Antibody variants against the RecR Toprim domain

The target is the Toprim domain of the recombination protein RecR from Sphingopyxis alaskensis. The site centres on a helix and the loop and strand that follow it.

Target sequence: RSLCVVEEVSDLWALDKSRLFPGKYHVLGGRLSALEGVRPQDLSIDALVTRVAAGGIDEVVLAMNATLEGQTTAHYLAERLEGYPVRLTQLAHGLP

Starting antibody Fv: VH: EVQLVQSGAEVKKPGESLKISCKGSGYTSDNYAVGWVRQMPGKGLEWMGIIHLGEGIIRYSPSFQGQVTISADKSISTAYLQWSSLKASDTAMYYCARKELSEDSYRLVAYWGQGTLVTVSS VL: QSVLTQPPSVSGAPGQRVTISCTGSSSNIGGYNLVHWYQQLPGTAPKLLIYGNNRRPSGVPDRFSGSKSGTSASLAITGLQSEDEADYYCQSRDNSLIAYVFGGGTKLTVL

Structure prediction before any mutation:
């Protein structure tokens, strides 16, 4: 079972339209940003961790945008998911 | 700011039990993870496992599964590494570690305990 | 045996550039799994030097840089200084083991 994590709902629509990922999605609602004051608690990260901890997911696909903030968000998620029994992968090239 | 303080060095005999600790302070979240790393004398770093204090999820490296017990007491922000019966081959330095995003730049910061030297000899 | 292979040692003269390789597989470095690098000075705990393949934590000078290509990663140190003499470890998540793994370590000697 694969869960694709995206920043925004529009990213979900782009991926769904392209048929790149046939599984389920998790929308964070943004990206970590020091400039905008967006912190981990302002995003659906705890909900993601809870969803992974409930089981039934064996792969988390990080589909963050190819930006500094997108990479920062992906790094945070990867560290937050350390030790959970899931594979971490990405879609090639991420979202622009 | 964030500190991880480990319990002191231990000199033990084979067959004895041992529980060493890693106490965290200065952090900004109740939901964090503490990893354990072994370094045998003259050898490299080995990832042993991790505990998520908030969720209570524990994951061991396959090499350490069944060899040690990782646990925590969230009320005092302390993680533990425990042996029921020490072997001479358990002689090593043991580190705890945690990663966190800095609040001002969202850069990753790693905090390591000072290490606990465990010596197991007759 | 380490899942990630590093040369046992490298050396360079002050001011020179050295690189340290970290070779893995499609189950670790070859996937999305991020590569971290740690510096361990003699008698001390490891210190995070590079995270997320190529990013520096606060306080790490820009003469340290990381890169990743295919199933391998590389740490580069320019302007080599005597205080850079240390052991260096790469680390990556491994999707087959569902665990983090370290490289075997590389001793850097400054001549």
């Amino acid at each position: 079972r694969s869960l694709c994590v995206v920043e925004e709902v529009s990213d979900l629509w782009a991926l769904d339209k392209s048929r790149l990922f046939p599984g389920k999605y998790h929308v964070l609602g943004g990206r970590l940003s020091a400039l905008e004051g967006v912190r981990p608690q302002d995003l659906s990260i705890d909900a993601l961790v809870t969803r992974v901890a409930a089981g039934g997911i064996d792969e988390v696909v990080l589909a963050m945008n190819a930006t500094l903030e997108g990479q920062t968000t992906a790094h945070y998620l990867a560290e937050r998911l350390e030790g959970y029994p899931v594979r971490l992968t990405q879609l090639a090239h991420g979202l622009p | 700011e964030v500190q991880l303080v480990q319990s002191g060095a231990e000199v033990k005999k084979p067959g004895e039990s041992l529980k060493i600790s890693c106490k965290g302070s200065g952090y900004t979240s109740d939901n964090y993870a503490v990893g354990w790393v072994r370094q045998m004398p003259g050898k490299g770093l080995e990832w042993m496992g991790i505990i998520h204090l908030g969720e209570g999820i524990i994951r061991y490296s396959p090499s350490f599964q069944g060899q040690v017990t990782i646990s925590a007491d969230k009320s005092i922000s302390t993680a533990y590494l425990q042996w029921s019966s020490l072997k001479a081959s358990d002689t090593a330095m043991y580190y705890c570690a945690r990663k966190e995003l800095s609040e001002d730049s969202y850069r990753l910061v790693a905090y390591w305990g000072q290490g606990t030297l465990v010596t197991v000899s007759s | 045996q380490s899942v990630l292979t590093q040369p046992p040692s490298v050396s360079g003269a002050p001011g020179q550039r050295v690189t340290i390789s970290c070779t893995g597989s499609s189950s670790n470095i070859g996937g999305y799994n991020l590569v971290h690098w740690y510096q361990q000075l003699p008698g001390t705990a490891p210190k995070l030097l590079i995270y997320g393949n190529n990013r520096r934590p606060s306080g790490v000078p820009d003469r340290f840089s990381g890169s990743k290509s295919g199933t391998s990663a590389s740490l580069a140190i320019t302007g080599l200084q005597s205080e850079d003499e240390a052991d260096y470890y790469c680390q990556s998540r491994d999707n087959s083991l569902i665990a983090y793994v370290f490289g075997g370590g590389t001793k850097l000697t400054v001549l």

Antibody residues are marked heavy or light, and all others belong to the target. Numbering is sequential along each chain. Every structure and effect on binding described here comes from computation, not experiment. Each variant is compared with the reference, the best design so far.

What happens when light Y32G and light Y100L are combined?

Result: The variant is far less likely to bind, by the model. Light Y32 in CDR-L1 lies against L62, T89 and Q90, and light Y100 in CDR-L3 meets E82. Removing both rings may cost packing, but the variant has no reliable structure to inspect.

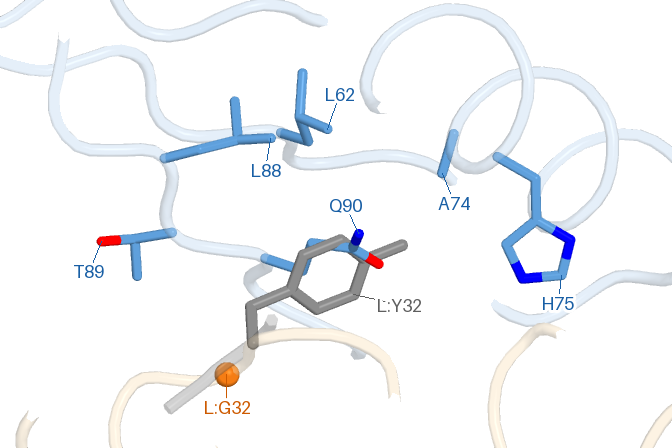
Light Y32G is shown near target L62, T89 and Q90, with the old side chain gray, the new one orange and target residues blue. These views use one predicted model apiece and draw its polar contacts as dashes; only those that persist from model to model count as bonds in the text.

How does light R93K fare?

Result: Predicted binding is about unchanged, and the reference stays. This CDR-L3 arginine hydrogen-bonds to the backbone of Y84 and V86. Lysine keeps only the V86 bond, and light N95 loses its bond to L88, at no evident cost.

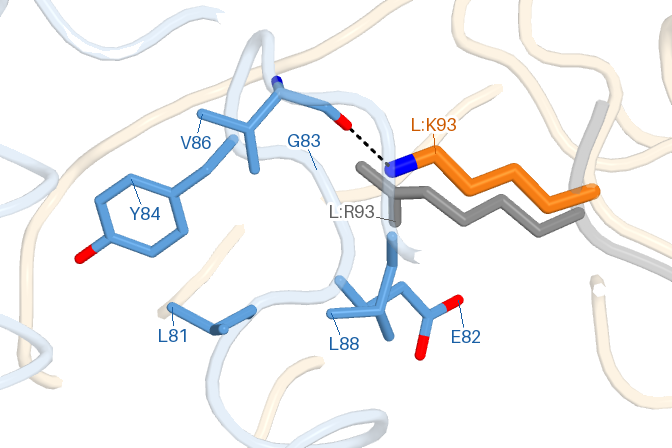
Light R93K is shown beside target Y84, V86 and L88.

What follows from light R55N with light N95K?

Result: The modelled interaction gets much weaker, and no dependable pose emerges. In the reference, light R55 in CDR-L2 hydrogen-bonds to T72, while light N95 in CDR-L3 touches R87 and bonds to the L88 backbone. Either replacement could be responsible.

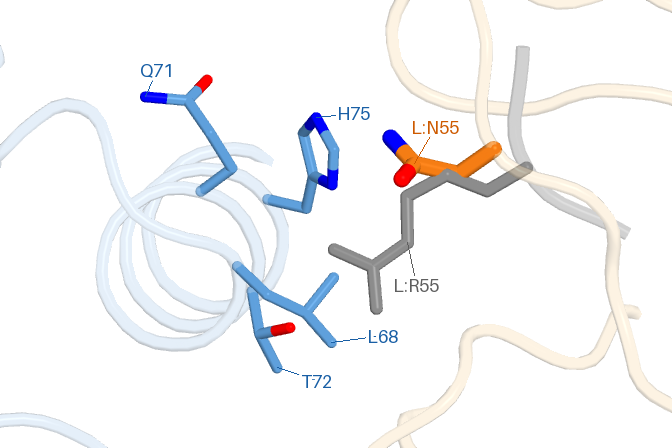
Light R55N is shown near target T72 and H75.

What do heavy L53P and light Y32I do together?

Result: They are expected to enhance affinity greatly, and this variant becomes the reference. Light I32 trades L62 for L88 while keeping T89 and Q90, suggesting that a compact hydrophobic group suits this strand. Heavy position 53 makes no lasting target contact, but proline may reshape CDR-H2, where heavy H52 shifts its bond from the E82 backbone to that of G83. The credit cannot be divided.

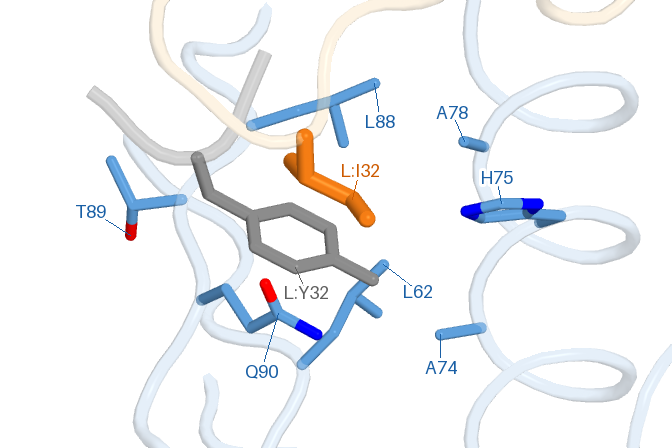
Light Y32I is shown with target L62, L88, T89 and Q90.

What does light Y100L do alone?

Result: It is predicted to strengthen binding and joins the reference. Both side chains rest against E82, so the contacts do not explain the gain. The outcome points to light Y32G as the likelier problem in the earlier pairing, though the background differs.

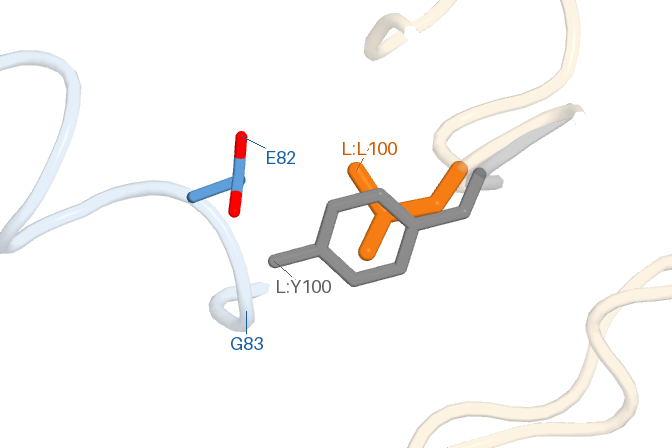
Light Y100L is shown beside target E82 and G83.

How does the pairing of light R55L and light N95V compare?

Result: It underperforms in silico. Light R55 now only grazes H75, whereas light N95 still meets R87 and bonds to the L88 backbone. Neither replacement holds a steady contact, and losing the amide's hydrogen bond is a plausible cost.

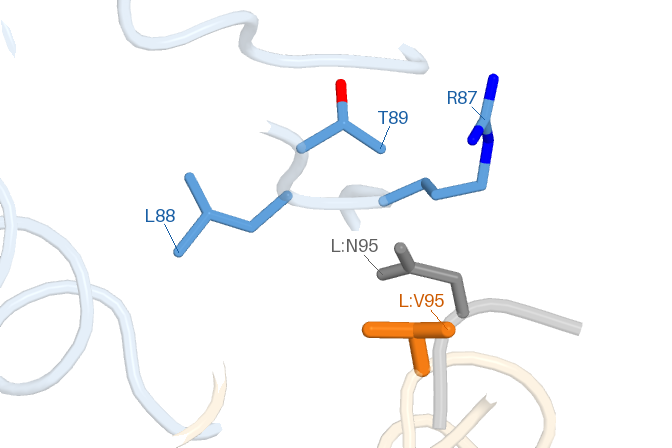
Light N95V is shown near target R87, L88 and T89.

What is the effect of light I32L?

Result: It is expected to reduce affinity. Leucine keeps the contacts with L88, T89 and Q90 and adds L62, so touching more residues is not enough. Isoleucine's branching close to the backbone may fit better here.

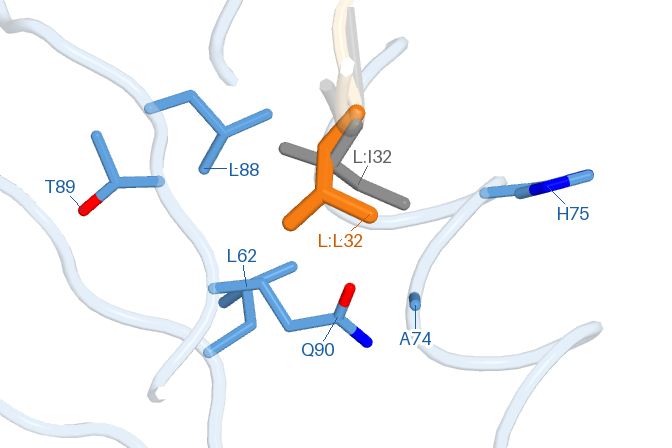
Light I32L is shown with target L62, L88, T89 and Q90.

What about light I32H with light I98S?

Result: Binding is far less likely, by the model, which cannot place the antibody with confidence. Both mutations make hydrophobic side chains more polar, one facing L88 to Q90 and the other, in CDR-L3, facing P85 to R87. Packing along this stretch probably suffers.

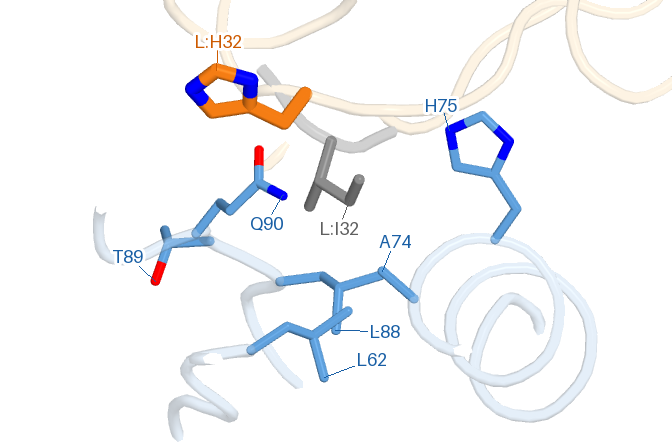
Light I32H, laid onto the earlier design's pose, is shown near target L88, T89 and Q90.

How does light I98Y perform?

Result: It performs about equally in silico and is not kept. Tyrosine retains V86 and R87, gives up P85 and hydrogen-bonds to D58. These changes may offset each other.

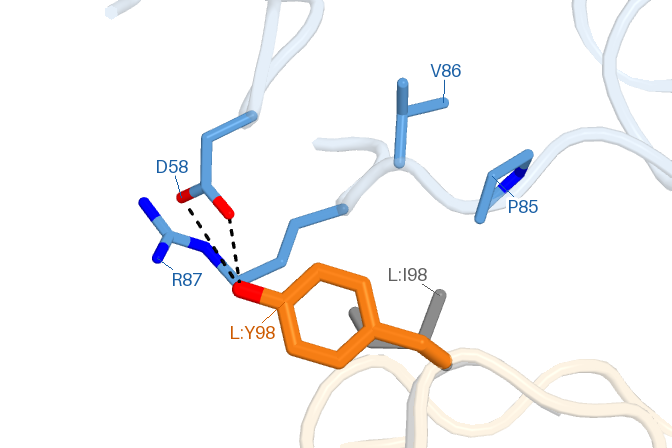
Light I98Y is shown with target D58, P85, V86 and R87.

What comes of heavy L101I with light R93Y?

Result: The modelled interaction is about as strong, so the reference stands. Heavy I101 in CDR-H3 preserves leucine's contacts with Y76, E79 and R80. Light Y93 loses the E82 backbone bond but keeps those to Y84 and V86, suggesting that hydrogen bonding matters more here than charge.

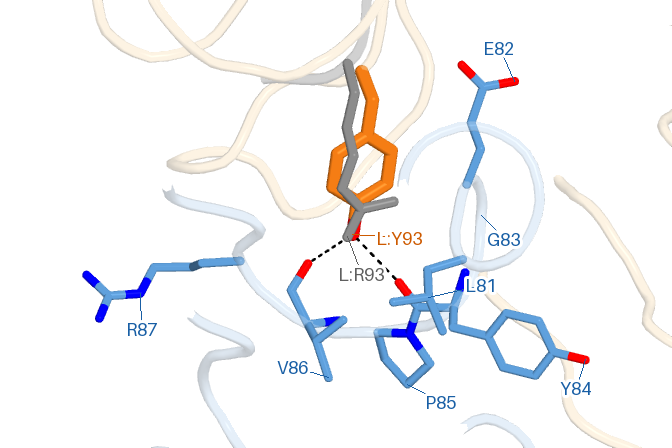
Light R93Y is shown beside target E82, G83, Y84 and V86.

How do light I32Y and light N33V affect the design?

Result: They are predicted to weaken binding greatly. Tyrosine gains hydrogen bonds to A74 and H75 but leaves L88, and light V33 loses the asparagine's faint touch on L88. This fits a preference for isoleucine at light 32, although valine may also disturb CDR-L1.

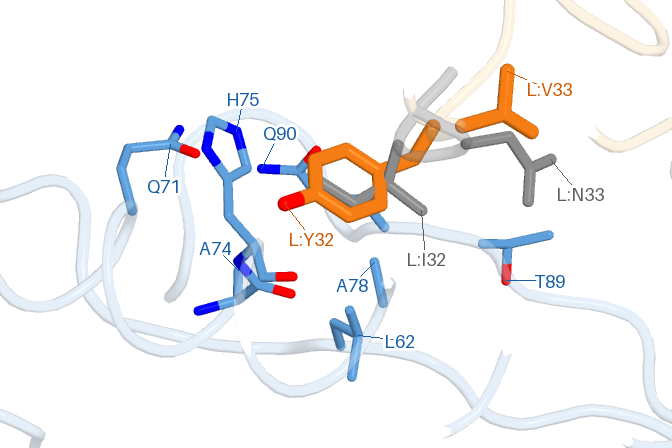
Light I32Y and light N33V are shown near target A74, H75, T89 and Q90.

What happens with heavy K99N and heavy E103Y?

Result: The variant outperforms in silico and becomes the reference. In CDR-H3, heavy N99 gives up lysine's salt bridge to E82. Heavy Y103 removes a negative charge near D46 and forms a backbone-to-backbone hydrogen bond with Q41. Nearby, the heavy S102 backbone gains a bond to Y76, and heavy Y106 gains one to E79. Reduced repulsion and a better-seated loop may explain the gain, but neither mutation is tested alone.

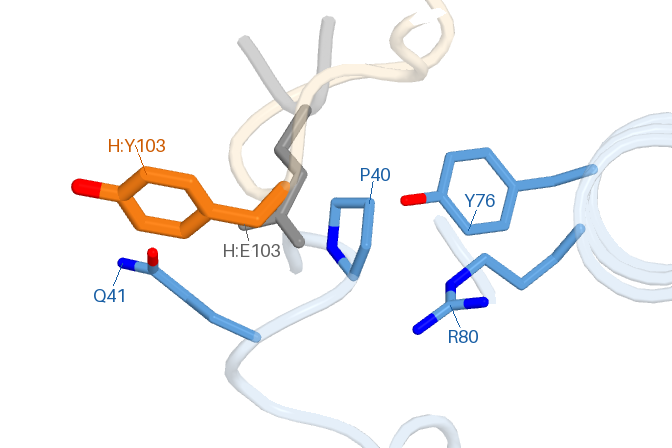
Heavy E103Y is shown with target P40, Q41, Y76 and R80.

Where do heavy H52W and heavy I57Y lead?

Result: The modelled interaction gets weaker. Tryptophan bonds to the backbone of E82 instead of G83, while tyrosine picks up the G83 bond but leaves A53. Heavy E55 gains a salt bridge to R80 yet loses its packing against A53 and Y84. The larger rings may displace CDR-H2.

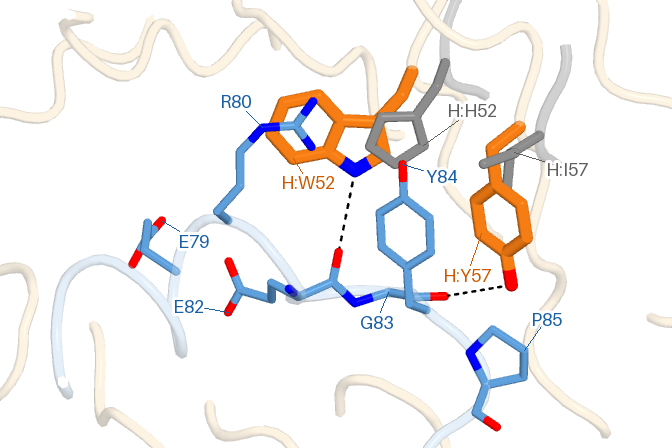
Heavy H52W and heavy I57Y are shown near target R80, G83 and Y84, with the old binder laid onto the new pose.

How does heavy L101T fare alongside light N53F?

Result: The pair is expected to reduce affinity. The smaller threonine keeps Y76 but loses E79 and R80, and the CDR-H3 backbone bonds to Y76 and Q41 disappear. Closer contact between light F53 in CDR-L2 and H75 apparently does not compensate.

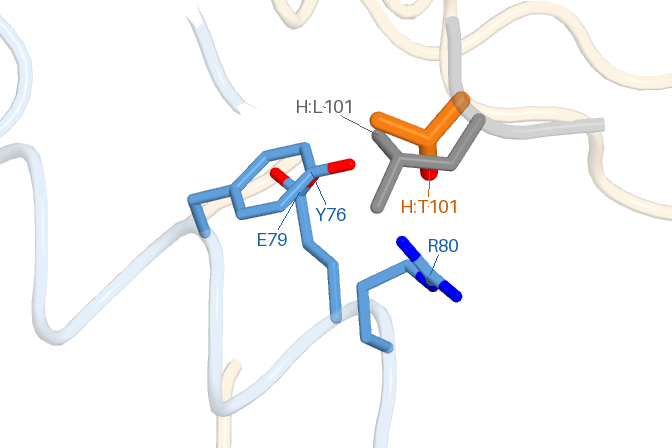
Heavy L101T is shown beside target Y76, E79 and R80.

What do heavy I50T and light L34R bring about?

Result: The variant underperforms heavily in silico and yields no trustworthy pose. Heavy I50 only brushes G83, but light L34 sits against H75, A78 and E79. A long, charged arginine may fit poorly on this helix despite the nearby glutamate, though its effect is not isolated.

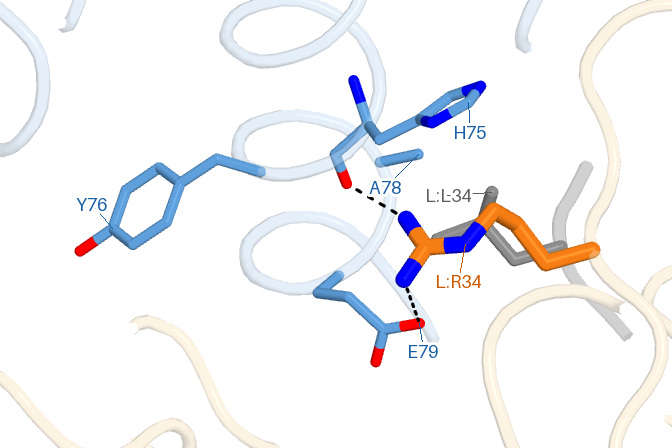
Light L34R is shown near target H75, A78 and E79.

What is the outcome of light R93Q with light N95F?

Result: They are predicted to weaken binding sharply. Glutamine still touches E82 but loses the backbone bonds to E82, Y84 and V86. Phenylalanine lies against V86 and R87 but cannot hydrogen-bond to L88. CDR-L3 thus loses its polar hold on the target backbone, a likely cause.

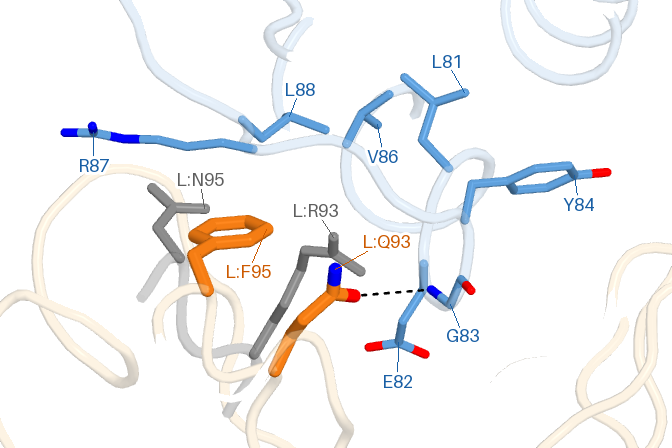
Light R93Q and light N95F are shown with target E82, Y84, V86, R87 and L88.

How do heavy L108Y and light N53R compare with the reference?

Result: The modelled interaction gets much weaker. Heavy Y108 keeps the E79 contact and bonds to E82, and light R53 bonds to H75. However, CDR-H3 again loses its backbone bonds to Y76 and Q41, suggesting that the bulkier residues unsettle the loop.

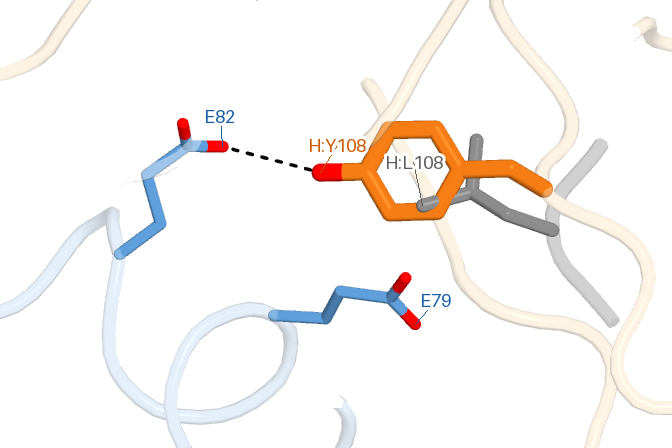
Heavy L108Y is shown beside target E79 and E82.

The best design overall carries heavy L53P, heavy K99N, heavy E103Y, light Y32I and light Y100L. It far outperforms the start in silico, and its interface is predicted with confidence.

Final sequence: VH: EVQLVQSGAEVKKPGESLKISCKGSGYTSDNYAVGWVRQMPGKGLEWMGIIHPGEGIIRYSPSFQGQVTISADKSISTAYLQWSSLKASDTAMYYCARNELSYDSYRLVAYWGQGTLVTVSS VL: QSVLTQPPSVSGAPGQRVTISCTGSSSNIGGINLVHWYQQLPGTAPKLLIYGNNRRPSGVPDRFSGSKSGTSASLAITGLQSEDEADYYCQSRDNSLIALVFGGGTKLTVL

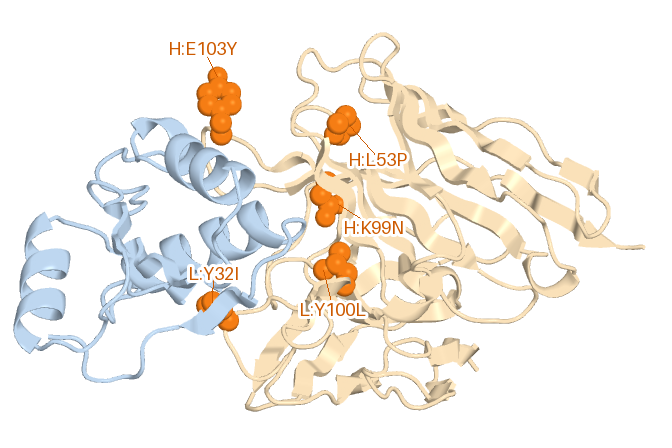
The whole final complex is shown with the target pale blue, the binder pale orange and side chains that differ from the start as orange spheres.

Along the target's loop and strand, the predictions favor isoleucine at light 32 against L88 to Q90, leucine at light 100 against E82, and isoleucine or tyrosine at light 98. They also favor side chains that hydrogen-bond to the target backbone: histidine at heavy 52, asparagine at light 95 and arginine at light 93, where lysine or tyrosine appears tolerable.

On the helix from H75 to R80, they favor leucines at light 34, heavy 101 and heavy 108, with isoleucine an apparent alternative at heavy 101. The preferred CDR-H3 is uncharged at heavy 99 and heavy 103, and its backbone reaches Q41 and Y76.

Much of this evidence comes from paired mutations. With that caution, the predictions argue against making the hydrophobic contacts polar, placing a nonpolar residue at light 95, enlarging heavy 52 and heavy 57 together, or adding side-chain bonds at the expense of the CDR-H3 backbone contacts.